# Substitutions in an antibody Fv against a DUF4160 protein

The target was a bacterial DUF4160 domain-containing protein: MPVLARFYGMVVKMYLQGKEHGMAHIHVIYGECAGVIDVKTGQMLEGDLPAKALTMVREWTAANRDALLEMWETQSFRQLLPLE

The starting Fv, with heavy (HC) and light (LC) chains each numbered sequentially: VH: QITLKESGPTLVKPTQTLTLTCTVSGFSLTKYDVHWIRQPPGKALEWLGVIKRNGDTNYNAAFMSRLTITKDNSKNQVVLTMNNMDPVDTATYYCARSLLLTRILIYWGQGTLVTVSS VL: DIQMTQSPSSLSASVGDRVTITCKASQDIYSDLAWYQQKPGKAPKLLIYDAGSRFTGVPDRFSGSGYGTDFTFTISSLQPEDIATYFCQQYESDSVTFGQGTKLEIK

Computed backbone of the complex, before any changes:
């Protein structure tokens, strides 16, 4: 699972599409917590990320939405800038 | 407090079936996957398999012919069954919980040594 | 299966030394690599996940790096309590595999 960014103790990854069916999403690991975030809406589809981490992930996802959707469709991954 | 604890026989004769129980606390088996790993004395860790939160299993190909992992969500128990034990199967057996949605093994039981000898 | 080749198999170092352990995957695992510490008679404990992220409560002297097939684990300044065996683990595939371990001894 390629790593796209690391910031504020979080690791953001994108799953290889061939193993899943459905919408564009990212995986986030934060300490003992994890979550799956819908790229288009920023909503947590599944997980236990604390509210503060989830707020930062939503902000980062919104800032990078077009790049994330492009990488999901092409399956050609690159690192993105961390949240400031 | 998240805990896992392995229990079962410590001595098994060759050809017998091993049954080990992992009793978990502090989390729900409906939400997290539980893995079994073993370690022969002085040797590397060997992943045996996983039972996922939805009940699906995945086994190490080397053991899949004689390995079954089951669970009872309401009893907080995960059960390893391994048929046709051999002296080479002597090992410490661990159950472990992964981090949510991953295969990263963050909580481990203390392990139980199973000796296989005549 | 993805094979994990760990080196060295054992090493001896003094308190305060920098210790480096490597792990090589037989195929691309991206950053899907963890490092564990196992003290004698105890279960493994997670130190590093996703190649370079320290797990909660892990001291700063432990670090990891790498991407793809070649990974490095470092103890920047060895402490007496770091006597253990260290393992890498890949989790890119559905079938998890471990390195064979590195036994670390202090003089």
């Amino acid at each position: 699972m390629p790593v796209l960014a690391r910031f504020y103790g979080m690791v953001v990854k994108m799953y290889l599409q061939g193993k899943e069916h459905g919408m564009a999403h990212i995986h986030v690991i934060y300490g003992e917590c994890a979550g799956v975030i819908d790229v288009k809406t920023g909503q947590m589809l599944e997980g236990d990320l604390p509210a503060k981490a989830l707020t930062m992930v939503r902000e980062w996802t919104a800032a990078n939405r077009d790049a994330l959707l492009e990488m999901w469709e092409t399956q050609s991954f690159r690192q993105l800038l961390p949240l400031e | 407090q998240i805990t896992l604890k392995e229990s079962g026989p410590t001595l098994v004769k060759p050809t017998q079936t091993l049954t080990l129980t992992c009793t978990v606390s502090g989390f729900s088996l409906t939400k997290y996957d539980v893995h079994w790993i073993r370690q022969p004395p002085g040797k590397a860790l060997e992943w045996l398999g996983v039972i996922k939160r939805n009940g699906d299993t995945n086994y190490n190909a080397a053991f899949m012919s004689r390995l079954t992992i089951t669970k009872d969500n309401s009893k907080n128990q995960v059960v390893l069954t391994m048929n046709n034990m051999d002296p080479v199967d002597t090992a410490t057996y661990y159950c472990a919980r992964s981090l949510l949605l991953t295969r990263i093994l963050i909580y481990w039981g203390q392990g139980t040594l199973v000796t296989v000898s005549s | 299966d993805i094979q994990m080749t760990q080196s060295p198999s054992s090493l001896s170092a003094s308190v305060g030394d920098r210790v480096t352990i490597t792990c090589k995957a037989s195929q691309d695992i991206y950053s899907d690599l963890a490092w564990y510490q196992q003290k004698p008679g105890k279960a493994p404990k997670l130190l590093i996940y996703d190649a370079g992220s320290r797990f909660t409560g892990v001291p700063d002297r432990f670090s990891g790096s790498g991407y793809g097939t070649d990974f490095t684990f470092t103890i920047s300044s060895l402490q007496p309590e770091d006597i253990a065996t260290y393992f890498c683990q890949q989790y890119e595939s559905d079938s998890v595999t471990f390195g064979q371990g590195t036994k670390l001894e202090i003089k």

All structures and binding outcomes described here are computed predictions, not measurements.

## HC Leu101Arg

Predicted binding dropped with HC Leu101Arg, in CDR-H3. Leucine had packed against target Gly35 and Glu46. Arginine formed salt bridges to target Glu20 and Glu46 and gained contacts with Tyr15 and Val36, but left Gly35, while HC Leu100 lost target Asp48. The new polar interactions may not have repaid the cost of desolvating a charge.

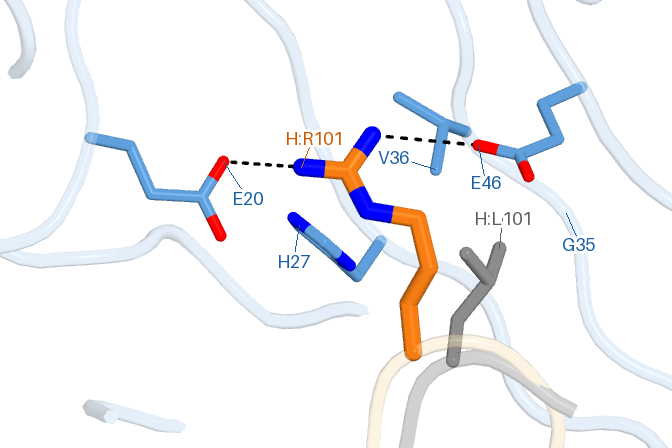
HC Leu101Arg near target Glu20, Gly35 and Glu46, with the old side chain gray, the new one orange and target residues blue. In every panel, a dashed line is a polar contact in that particular model; the text counts only contacts that most of the models share.

## HC Tyr107Thr + LC Ser31Gly + LC Asp32Tyr + LC Tyr49Arg

The modeled grip of this mutant loosened greatly, and it could not be placed reliably on the target. In the parent, HC Tyr107 had hydrogen-bonded to target Glu32, LC Asp32 had paired with target Lys13, and LC Tyr49 had rested on target Ile29. Any of these losses could have contributed.

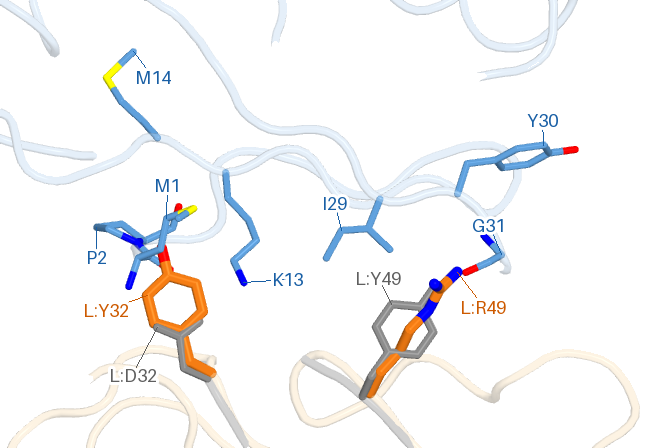
LC Asp32Tyr + LC Tyr49Arg, overlaid on the parent's pose near target Met1, Lys13 and Ile29.

## HC Arg53Leu + HC Arg103Tyr + LC Ser31Val + LC Asp50Trp

Calculations indicated that this combination strongly disfavored complex formation, leaving the binding geometry uncertain. It removed the charges that had linked HC Arg53 to target Glu46 and LC Asp50 to target Lys13. Tryptophan may also have been too bulky, although no substitution was tested alone.

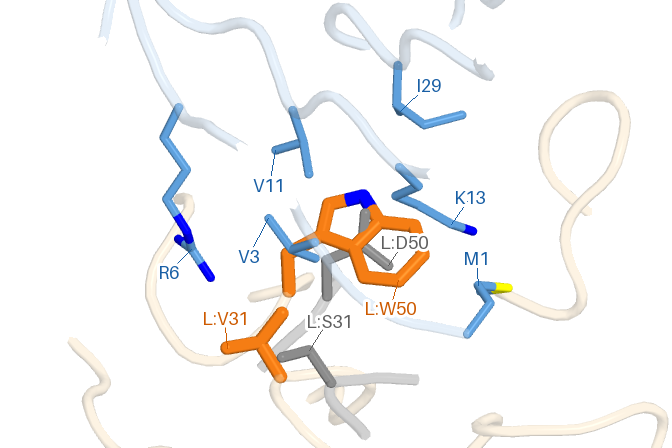
LC Asp50Trp + LC Ser31Val near target Arg6, Val11 and Lys13.

## HC Leu99Lys

After HC Leu99Lys, in CDR-H3, predicted affinity was lower. Leucine had lain against target Ile29, Glu32 and Ala34; lysine kept only Glu32 and added a hydrogen bond to the Gly31 backbone. Hydrogen bonds from HC Tyr32 to target Asp48 and LC Ser53 to target Arg6 disappeared. A nonpolar side chain seemed better suited here.

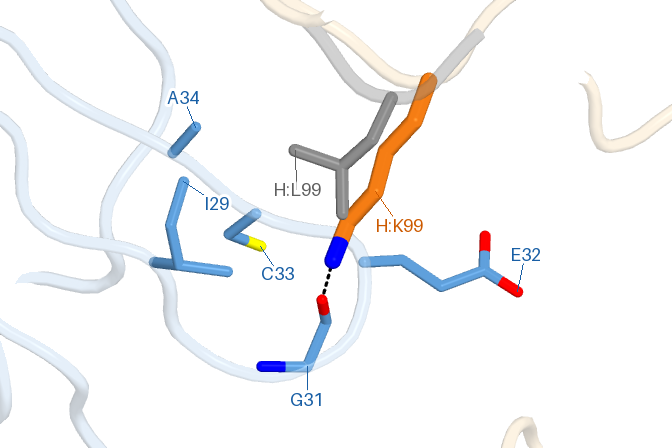
HC Leu99Lys near target Ile29, Gly31, Glu32 and Ala34.

## HC Leu101Phe

The affinity of the HC Leu101Phe mutant was estimated to be higher than the parent's. Phenylalanine retained target Gly35 and Glu46 and extended over Ala34, Val36 and Gly47. Small residues leave these strands with little relief, which probably suited a flat, uncharged ring. This mutant became the parent.

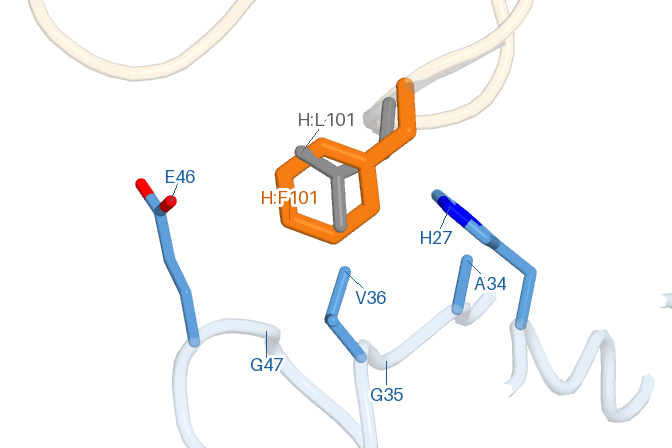
HC Leu101Phe near target Ala34, Gly35, Val36, Glu46 and Gly47.

## HC Phe101Gln + HC Thr102Leu

Predicted binding fell sharply with this CDR-H3 pair. Glutamine gave up the ring's strand contacts and packed only against target His27. HC Leu102 reached target Met1 and Ile29, and neighboring HC Leu100 spread onto target Ala34 and Gly35, but this repacking apparently could not replace the aromatic face.

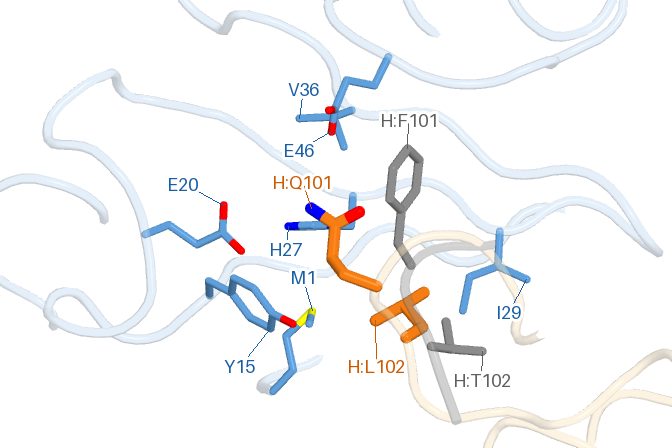
HC Phe101Gln + HC Thr102Leu near target Met1, His27 and Ile29.

## HC Ser28Asp + HC Asp56Asn + HC Phe101Arg + LC Ser31Tyr

This mutant's computed hold on the target was far looser, and no dependable pose emerged. HC Ser28 and HC Asp56 had made no stable contact, and LC Ser31 had only grazed the target. Loss of HC Phe101 was thus a plausible cause, consistent with the earlier arginine result, though not isolated here.

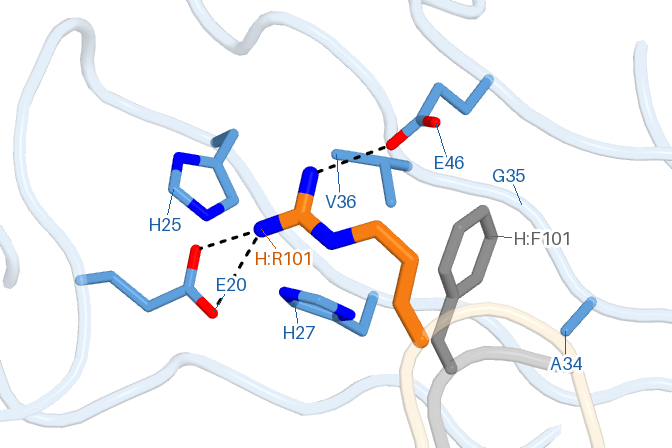
HC Phe101Arg near target Glu20, Gly35, Val36 and Glu46.

## LC Asp32Ile + LC Tyr49Pro + LC Phe55Tyr + LC Tyr91Trp

In the calculations, these substitutions heavily disfavored association and left the complex poorly defined. Isoleucine could not reproduce the bonds from LC Asp32, in CDR-L1, to target Lys13 and the Met1 backbone. Proline removed a framework ring that had covered target Val11 and Ile29, and may also have distorted the binder's backbone.

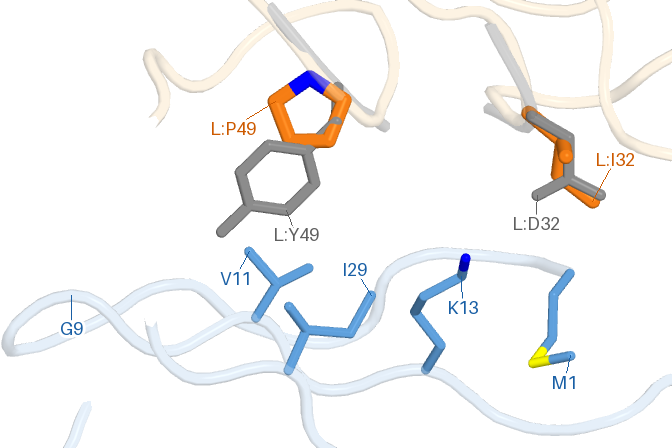
LC Tyr49Pro + LC Asp32Ile, overlaid on the parent's pose near target Met1, Val11, Lys13 and Ile29.

## HC Arg103Gln + LC Ser31Ala

After this pair of substitutions, expected affinity was higher. Neither residue at HC position 103 engaged the target steadily, and LC Ala31, like serine, only brushed it. Nearby, HC Phe101 gained packing with target His27, and LC Tyr30 with target Pro2. The direct contacts did not explain the benefit, which may have arisen from loop adjustments. Both substitutions were carried forward.

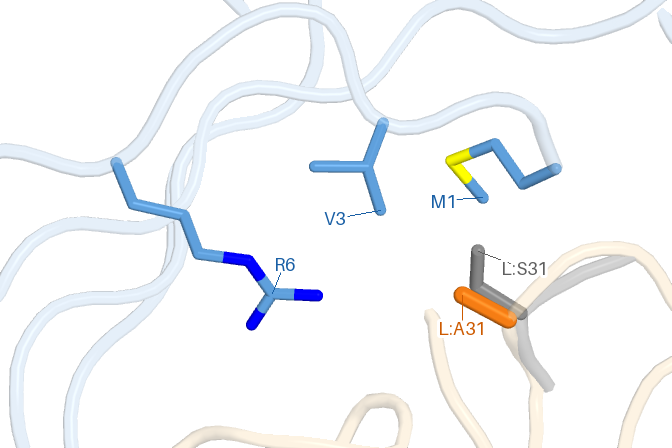
LC Ser31Ala near target Met1, Val3 and Arg6.

## LC Asp50Gln

The affinity of the LC Asp50Gln mutant was estimated to exceed the parent's. This CDR-L2 residue exchanged its salt bridge with target Lys13 for a hydrogen bond, kept its other contacts and reached Ile29. In the framework, LC Tyr49 and LC Tyr67 gained hydrogen bonds to the target backbone at Gly31 and Val3, respectively. The longer, neutral amide probably fitted better beside nonpolar residues, while LC Asp32 still balanced the lysine's charge. The substitution was retained.

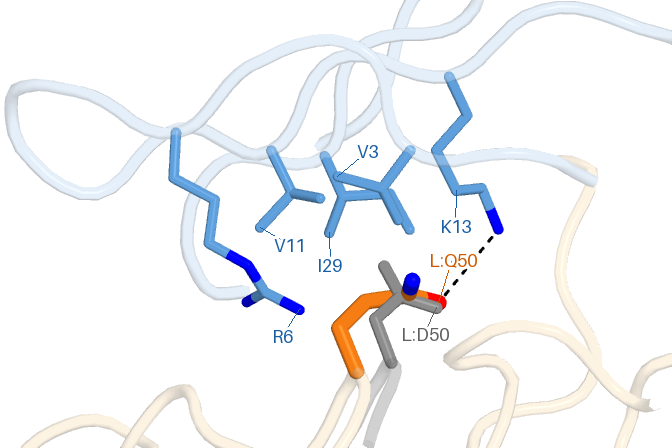
LC Asp50Gln near target Arg6, Val11, Lys13 and Ile29.

## LC Asp32Phe + LC Tyr91Glu

Given these substitutions, predicted binding dropped steeply, with no trustworthy arrangement of the complex. Phenylalanine could not form the aspartate's polar links to target Met1 and Lys13. An acid at LC position 91, where tyrosine had only skimmed that lysine, apparently offered no rescue and may have done harm itself.

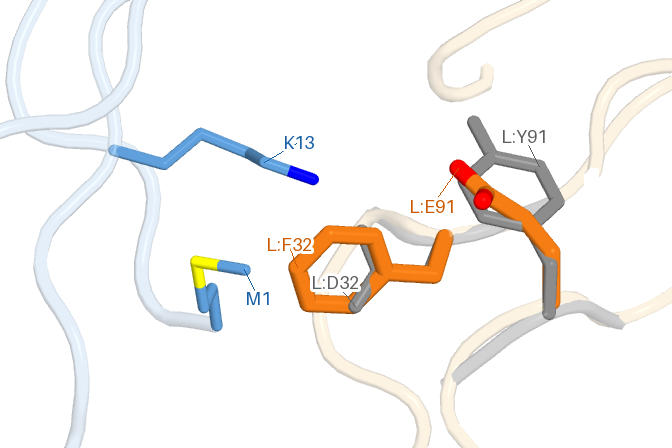
LC Asp32Phe + LC Tyr91Glu, overlaid on the parent's pose near target Met1 and Lys13.

## HC Asn58Gly

The modeled grip of the HC Asn58Gly mutant neither tightened nor loosened appreciably. This CDR-H2 position made no lasting target contact with either residue, and the parent was kept.

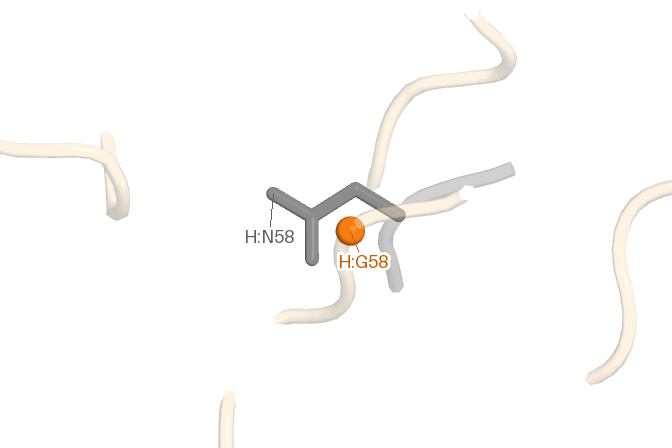
HC Asn58Gly, with no target residue close enough to be drawn.

## HC Arg53Tyr + HC Arg97His + HC Tyr107Lys + LC Tyr30Val

Calculations indicated that this set strongly disfavored complex formation, and its orientation remained unresolved. It removed the HC Arg53 salt bridge to target Glu46 and the tyrosine bonded to target Glu32. It also shortened the CDR-L1 side chain covering target Met1, Pro2 and Leu16. These effects could not be separated.

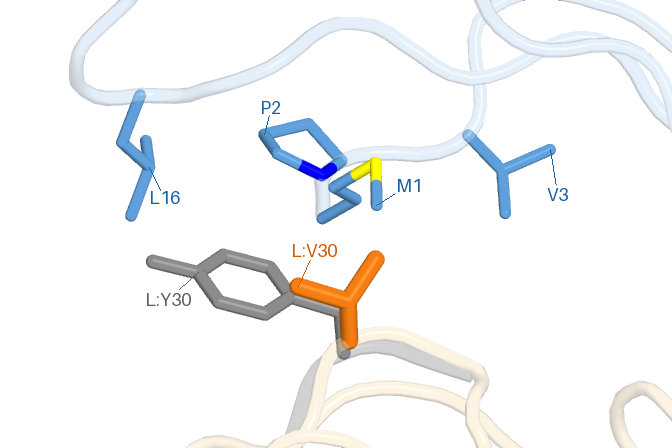
LC Tyr30Val, overlaid on the parent's pose near target Met1, Pro2 and Leu16.

## HC Phe101Gln + LC Tyr91Phe

After these substitutions, computed affinity was much lower. Glutamine hydrogen-bonded to target Glu46 but surrendered the broad strand packing, and HC Leu100 lost target Asp48. LC position 91 remained marginal to the interface, so removal of the HC ring was the likelier cause.

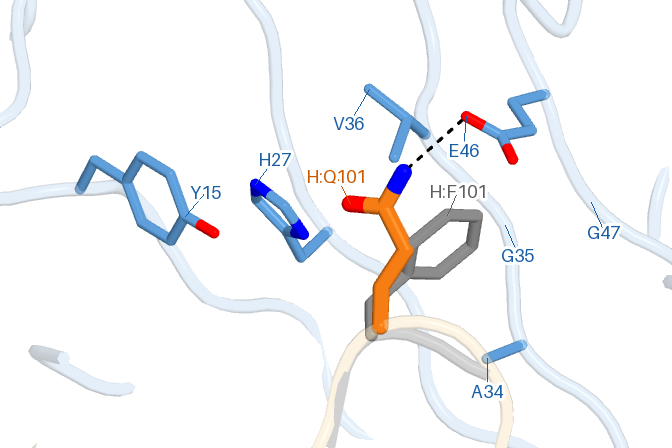
HC Phe101Gln near target Ala34, Gly35, Val36, Glu46 and Gly47.

## HC Leu99Val + HC Thr102Asp + LC Ser93Gly + LC Ser95Pro

This mutant's estimated affinity was higher than the parent's. HC Asp102 formed a salt bridge with target Lys13, whereas threonine had scarcely reached Ile29. HC Val99 preserved packing against target Glu32. The CDR-L3 substitutions made no steady contact, although adjacent LC Glu92 gained a hydrogen bond to the target Met1 backbone. The new ion pair plausibly helped, but its share was not isolated. All four substitutions were kept.

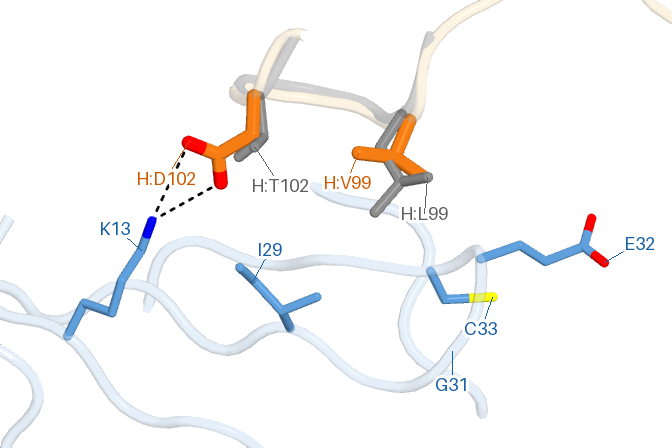
HC Leu99Val + HC Thr102Asp near target Lys13, Ile29 and Glu32.

## The resulting design and the target's preferences

The best design, predicted to bind far better than the starting Fv, carried HC Leu99Val + HC Leu101Phe + HC Thr102Asp + HC Arg103Gln + LC Ser31Ala + LC Asp50Gln + LC Ser93Gly + LC Ser95Pro. Its interface was modeled with confidence.

Its sequence was: VH: QITLKESGPTLVKPTQTLTLTCTVSGFSLTKYDVHWIRQPPGKALEWLGVIKRNGDTNYNAAFMSRLTITKDNSKNQVVLTMNNMDPVDTATYYCARSVLFDQILIYWGQGTLVTVSS VL: DIQMTQSPSSLSASVGDRVTITCKASQDIYADLAWYQQKPGKAPKLLIYQAGSRFTGVPDRFSGSGYGTDFTFTISSLQPEDIATYFCQQYEGDPVTFGQGTKLEIK

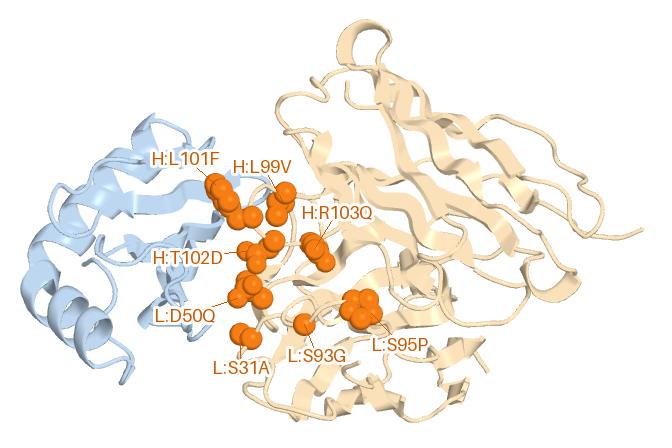
The final complex, with the target pale blue, the binder pale orange and side chains differing from the start as orange spheres.

The predictions most clearly favored phenylalanine at HC 101, over the target strands around Gly35 and Gly47, and a neutral amide at LC 50, beside target Val11, Lys13 and Ile29. The best design also flanked that lysine with acids at LC 32 and HC 102 and kept an aliphatic residue at HC 99.

Every favored design retained HC Arg53 for target Glu46, HC Tyr107 for target Glu32, LC Tyr30 for the target's N-terminus and LC Tyr49 for target Ile29. Replacing these or LC Asp32 accompanied large predicted losses, though always in combination with other substitutions. The predictions also argued against trading packing for polar bonds through lysine at HC 99 or arginine or glutamine at HC 101.